Biochemist: The target is a cupin domain-containing protein from Pseudomonas: MSGLTFFKLSDPGIGETGAPAADRLVEGAPTWTTWQLDQQSDRNVATGIWEVTPGAYRSVKGTTWEYCHILSGVSELIEDGQLPRRIQAGDSFVMKPGFTGVWKVLETTRKVWVTVEQQE

The starting antibody Fv, numbered sequentially along each chain, is: VH: QVQLVESGGGSVQPGRSLRLSCEASGFRFSYADMHWVRQPPGKGLEWVSSISSDGRVKAYADSVKGRFTISRDNARNSLYLQMNSLRLEDTAFYYCAKAKDNGDHPGLYLAYWGQGTLVTVSS VL: QSVLTQPPSASGTPGQRVTISCSGSSSLDVLGTVYWYQQLPGTAPKLLIYRNNFRSSGVPDRFSGSRSGTSASLAISGLRSEDEADYYCAAKVDPSLQVQVFGTGTKVTVL

A model of the two together, with the target as the first chain:
């Protein structure tokens, strides 16, 4: 087995589509596609690509630590009790366990992501 | 570790009711969507119902709509299925299940299952 | 109504490769990913493969999944007696709902 996994960002293959549940939907009808491209199951680590269309939904990380790098598009992150923070192509950030807020998609946004799940 | 334990199954006559329970441990129950799946003896799996983490969004298979009600008690880490107007075809093992939490990337792949509880509807 | 069709049975001798197909109706042919579940006799189902080709924790690498068009396939290489079980594919029916459909199931027999 190779020690490398390469991402084909322009052609990531077949993704899994989804949408916010009704109790998480804030505005519009956003939908997303998730491409999981690699994982380390024994360490609860996964990585891939994600893309979401305009709208807004509540983002709740629970026990997930997530690194994000925005490849394209424009969104705002609005942590509960805070002012909106704009994110766009080239931006990187971490969403820590316990985060609650709104992800508002202004233009279809695509990211590379890494998640680490803490055992509860 | 995640544990799901179903109870409340039994034998009943058609038209009667049963309430199933699922006790959950090893994860933050209030963060998880929960699901019921059934399997008639010797037959395949059928999704029955789902409920969102806060209990506000519920979905049902067409075969049980109007007869079954899913609910949850997040303070007690419990999931319920109220089954009314039971029919012969509702005879099955009933499993509670949950997906692996993956932040903003949820899939509907049921990674954790209970052992099931048998419901028998017979005249 | 959406249906995922599997062969009712498959068989092989120890060490052989067994392949199980899963094909969707037209309503599933554009929607996404396929999952596979193993159900050993007398036990609850266990997640085997998710998102077409990723193995769940603890699943040996002799299990592999693939997807092409409206079809998906589970392969078991190096077949062992403990692989004798029922196998179900599953897929999401609607991207906005938490609703899935299970395949008709395949009983794998080790000869």

All structures and outcomes here are model predictions, not measurements.

Predict the consequence of H:S52->T/H:D54->I for target engagement.

Structural biologist: Probably much stronger engagement. In CDR-H2, H:S52 only grazes the target's D23, whereas threonine hydrogen-bonds to it. H:D54 puts a negative charge beside that same aspartate, and isoleucine keeps the contact without the likely repulsion. Either edit could help. Elsewhere, L:L31 gains a backbone hydrogen bond with target T17. This mutant becomes the reference.

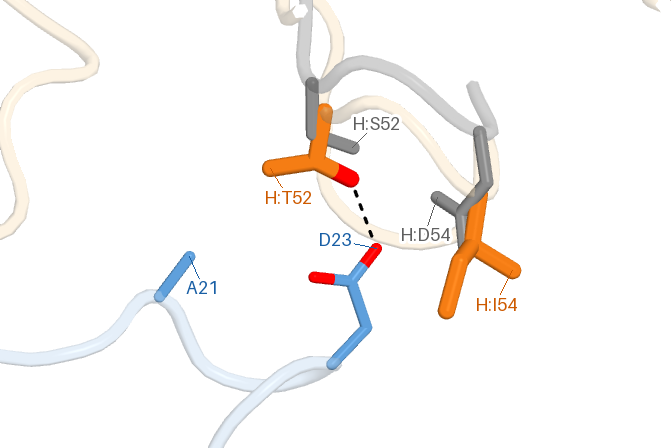
H:S52->T/H:D54->I near target A21 and D23, with old side chains gray, new ones orange and target residues blue. In every panel, a dashed line is a polar contact in that particular model; a bond that most other predictions lack is treated as absent in the text.

Biochemist: Would L:V30->Q/L:F54->L be worth keeping for binding?

Structural biologist: No, predicted binding declines sharply. In the reference, L:V30 brushes target T17, while the CDR-L2 ring of L:F54 lies along the strand from Q36 to Q39. Leucine may cover that strand poorly, but the mutant cannot be placed reliably, so its contacts offer no explanation.

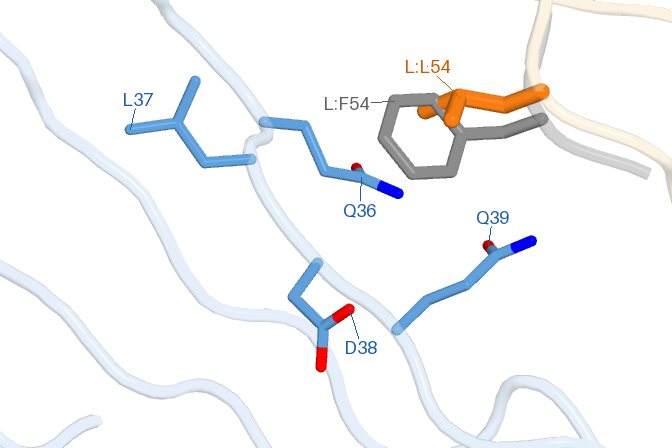
L:F54->L beside target Q36, L37, D38 and Q39.

Biochemist: Does H:P106->G/L:T33->A/L:P95->I/L:S96->Y favour binding or disfavour it?

Structural biologist: Favours it, in the prediction. In CDR-L3, L:I95 trades proline's backbone hydrogen bond with target A19 for broader contact along T17 to A19, and L:Y96 settles against A19, which serine only skims. L:A33 still touches E16 without threonine's hydrogen bond. H:G106 gives up proline's contact with W32, but H:D104 gains a backbone hydrogen bond there and H:H105 reaches K111. Better coverage and a more flexible CDR-H3 may both contribute. All these edits enter the reference.

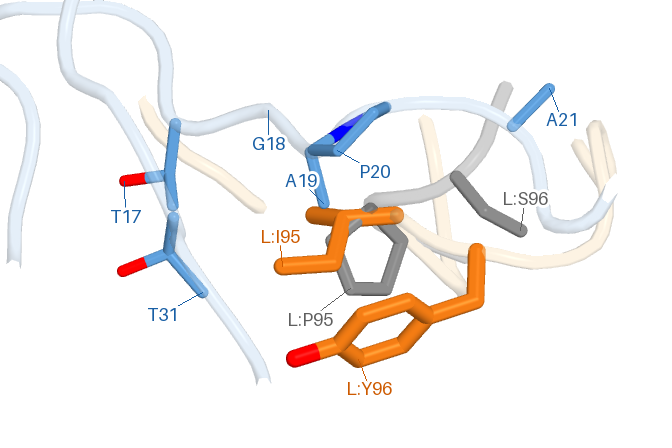
L:P95->I/L:S96->Y beside target T17 to A21 and T31.

Biochemist: Is binding enhanced by L:Y50->R/L:Y96->F?

Structural biologist: No, it is predicted to be essentially unaltered, so the reference stays. The framework residue L:Y50 hydrogen-bonds to target Q36 and Q39, while arginine hardly reaches Q39. L:F96 keeps the A19 contact and adds T31. Either both edits matter little or they offset each other.

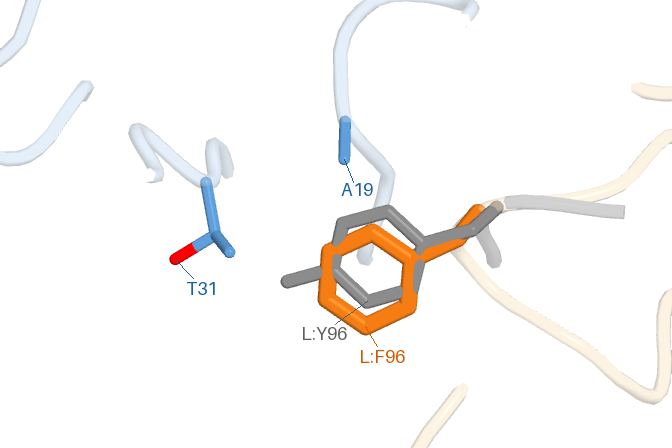
L:Y96->F beside target A19 and T31.

Biochemist: Does H:D104->P/L:I95->F outperform the reference?

Structural biologist: No, it is expected to underperform. H:D104, in CDR-H3, forms a salt bridge with target K61 and hydrogen-bonds to Y57. Proline can do neither, though it rests against W32 and W50 and makes a backbone hydrogen bond to T34. H:H105 also stops nestling against K111. L:F95 touches the same residues as isoleucine, so I suspect the lost aspartate.

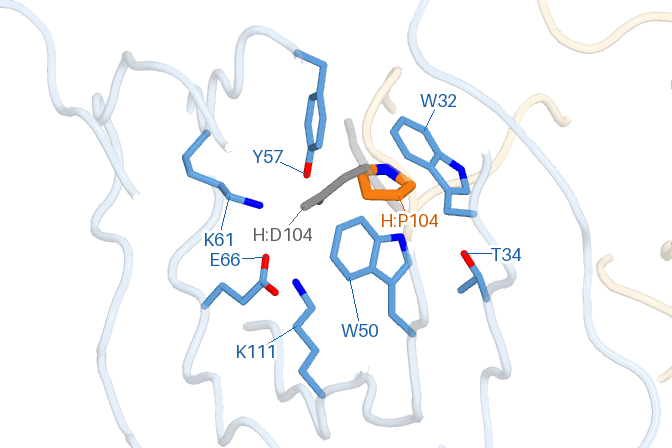
H:D104->P among target W32, T34, W50, Y57 and K61.

Biochemist: Up, down or flat: how does H:Y31->E affect binding?

Structural biologist: Flat, by prediction, and it is not kept. This CDR-H1 position swaps contact with target G62 for contact with V60. Tolerance of both a ring and an acid suggests that little depends on it.

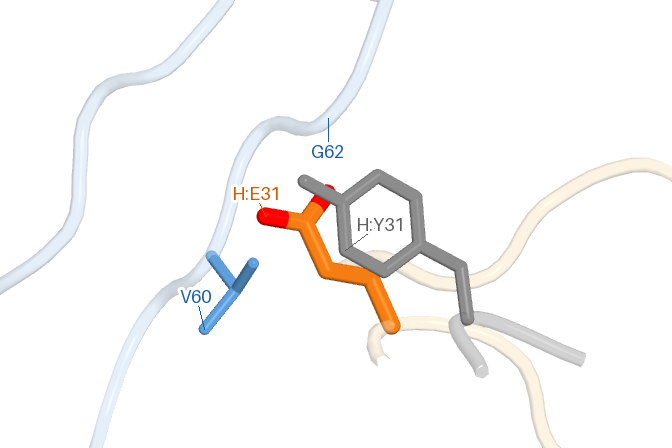
H:Y31->E near target V60 and G62.

Biochemist: What do you predict for H:D104->P/L:Y50->V/L:F54->G/L:K92->R?

Structural biologist: Probably weaker engagement. Proline again removes the K61 salt bridge, and the small L:V50 and L:G54 nearly abandon target Q36 to Q39. In CDR-L3, L:K92 pairs with E16 and hydrogen-bonds to the T17 backbone; arginine keeps the charge but neither interaction. New hydrogen bonds from H:K100 to N44 and L:S57 to D42 apparently cannot compensate.

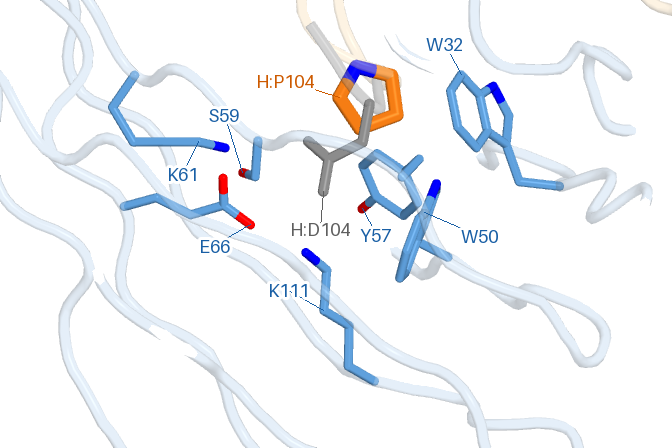
H:D104->P among target W32, W50, Y57, S59 and K61.

Biochemist: If H:F27->I/H:R28->Y/L:F54->Y/L:K92->S were adopted, would binding benefit?

Structural biologist: No, computed binding declines. L:S92 is too short and lacks the charge to pair with target E16. In CDR-H1, H:I27 loses a faint contact with E120, and H:Y28 lies against G62 and T63, leaving arginine's backbone hydrogen bond to E120 behind. L:Y54 still covers most of its strand and bonds to the Q36 backbone. The lost salt bridge is a plausible cause, though untested alone.

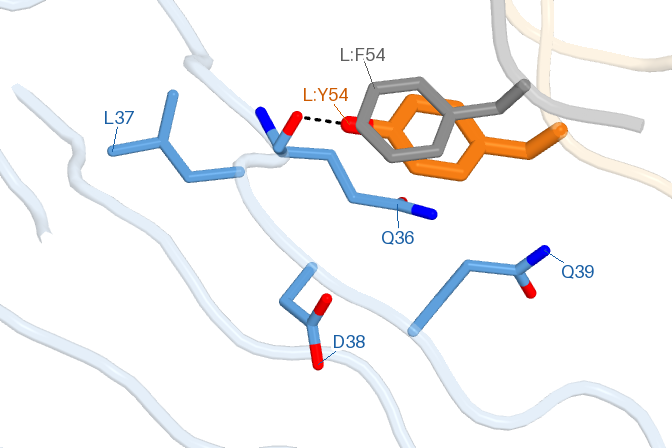
L:F54->Y along target Q36 to Q39.

Biochemist: Does L:L31->P/L:R51->M/L:F54->Y/L:Y96->R favour binding?

Structural biologist: The prediction disfavours it. L:P31, lacking an amide hydrogen, loses the backbone bond with target T17. L:M51 stays against E16 and Q36 but forfeits arginine's salt bridge and hydrogen bond to them. L:Y54 bonds to the Q36 backbone yet leaves D38 and Q39. L:R96 adds backbone bonds with A22, A29 and P30, seemingly too little to repay those losses.

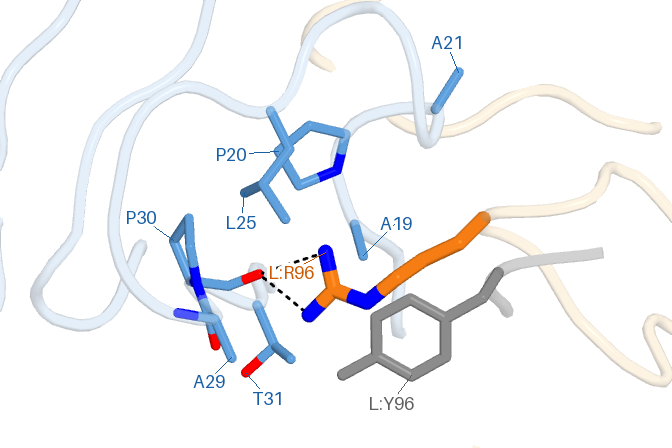
L:Y96->R near target A19, A29 and P30.

Biochemist: Does H:Y31->S/H:I54->Y/H:D104->I/L:I95->T enhance binding?

Structural biologist: No, modelled binding is diminished. H:I104 loses aspartate's polar links and only grazes target W32 and W50, while L:K92 loses its E16 salt bridge. L:T95 covers less of T17 to A19 but regains the A19 backbone bond. H:S31 lets go of G62, and H:Y54 still touches D23. The missing charge pairs seem the likeliest cause.

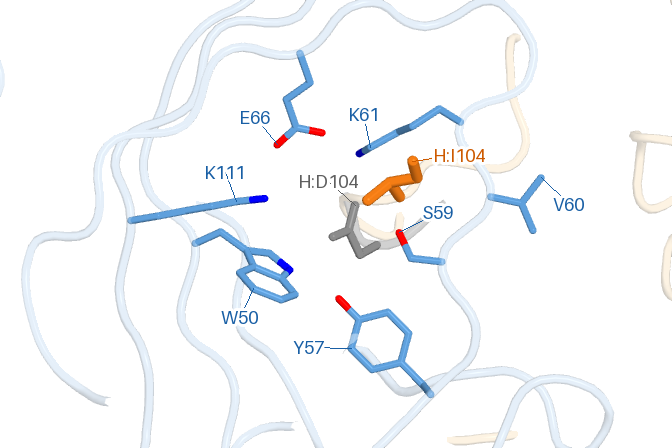
H:D104->I near target W50, Y57, S59 and K61.

Biochemist: Does H:T52->K/L:F54->M beat the reference?

Structural biologist: No, it is predicted to underperform badly. Lysine might seem a natural partner for target D23, but H:K52 loses threonine's hydrogen bond and merely skims A21, perhaps because it is too long. L:M54 touches only Q36, where the ring spans the strand. Either loss could matter.

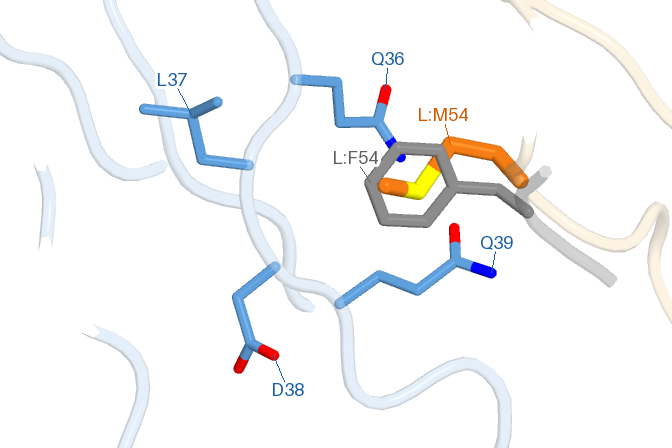
L:F54->M beside target Q36 to Q39.

Biochemist: Up, down or flat for H:Y109->R?

Structural biologist: Up, in the prediction, and it joins the reference. Neither side chain at this CDR-H3 position contacts the target consistently. H:D104 gains a salt bridge with R24 while losing hydrogen bonds to W32 and Y57. The effect may be indirect, through loop shape or charge; the contacts do not settle it.

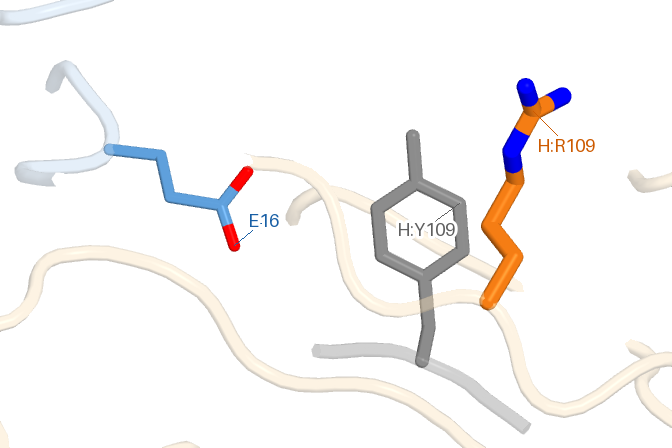
H:Y109->R shown with target E16.

Biochemist: Predict the effect of H:G26->D/H:Y31->S/L:Y35->G/L:Y96->L.

Structural biologist: Probably far weaker engagement. In the reference, H:G26 lies near target E120, H:Y31 touches V60, L:Y35 hydrogen-bonds to E16 and L:Y96 covers A19. Removing those rings, or putting an acid near E120, could be costly, but the mutant has no dependable placement from which to judge.

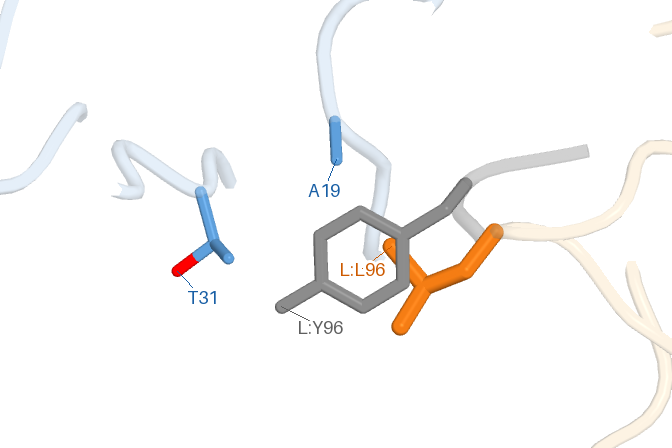
L:Y96->L near target A19 and T31.

Biochemist: Would H:R56->K/L:L31->S be worth adopting?

Structural biologist: Not especially; predicted binding barely changes. H:K56 makes fuller contact with target D23 than arginine does, and L:S31 keeps the T17 bond, which needs only backbone. H:D104 trades R24 back for W32 and Y57, suggesting that these arrangements are comparable.

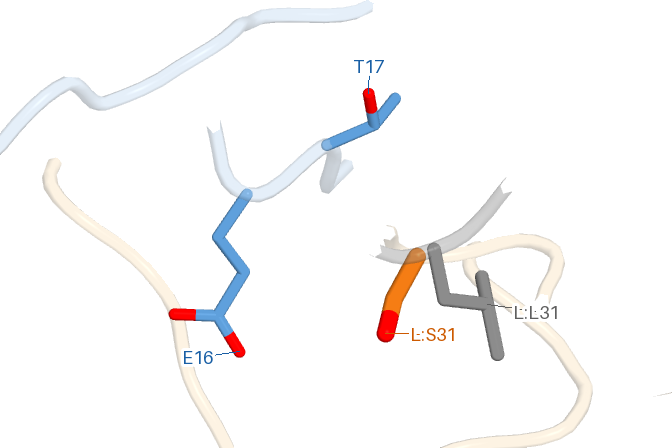
L:L31->S beside target E16 and T17.

Biochemist: Which design is best overall?

Structural biologist: The one carrying H:S52->T/H:D54->I/H:P106->G/H:Y109->R/L:T33->A/L:P95->I/L:S96->Y. It is predicted to bind far better than the start, with a confidently modelled interface: VH: QVQLVESGGGSVQPGRSLRLSCEASGFRFSYADMHWVRQPPGKGLEWVSSITSIGRVKAYADSVKGRFTISRDNARNSLYLQMNSLRLEDTAFYYCAKAKDNGDHGGLRLAYWGQGTLVTVSS VL: QSVLTQPPSASGTPGQRVTISCSGSSSLDVLGAVYWYQQLPGTAPKLLIYRNNFRSSGVPDRFSGSRSGTSASLAISGLRSEDEADYYCAAKVDIYLQVQVFGTGTKVTVL

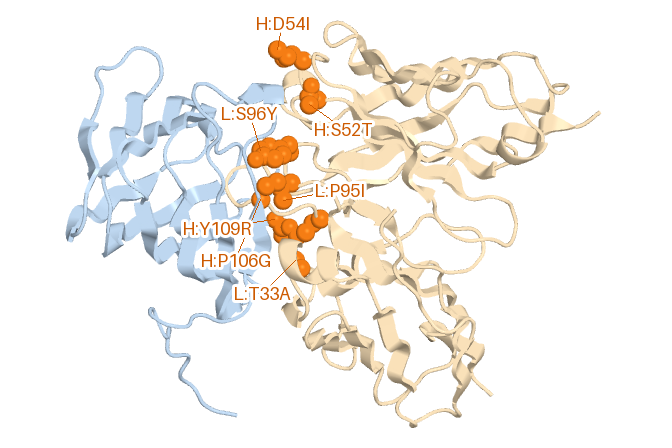
The final complex, target pale blue and binder pale orange, with side chains that differ from the start as orange spheres.

Biochemist: What does this target want from a binder?

Structural biologist: Since most edits come in groups, the individual preferences are largely inferences. Around target D23, the predictions favour a small hydrogen-bonding side chain at H:52 and an uncharged one at H:54. In CDR-H3, they favour aspartate at H:104 facing K61, with H:H105 among W50, E66, K111 and W113. Arginine at H:109 helps without steady contact.

On the light chain, they favour L:R51, L:K92 and L:Y35 around target E16, phenylalanine at L:54 along Q36 to Q39, and isoleucine and an aromatic ring at L:95 and L:96 over T17 to A19. H:31 tolerates glutamate, and L:31 serine.

The things to avoid are an acid or lysine in place of the uncharged CDR-H2 residues beside D23, nonpolar replacements at H:104, proline at L:31, loss of the ring at L:54, and anything that strips E16 of its partners.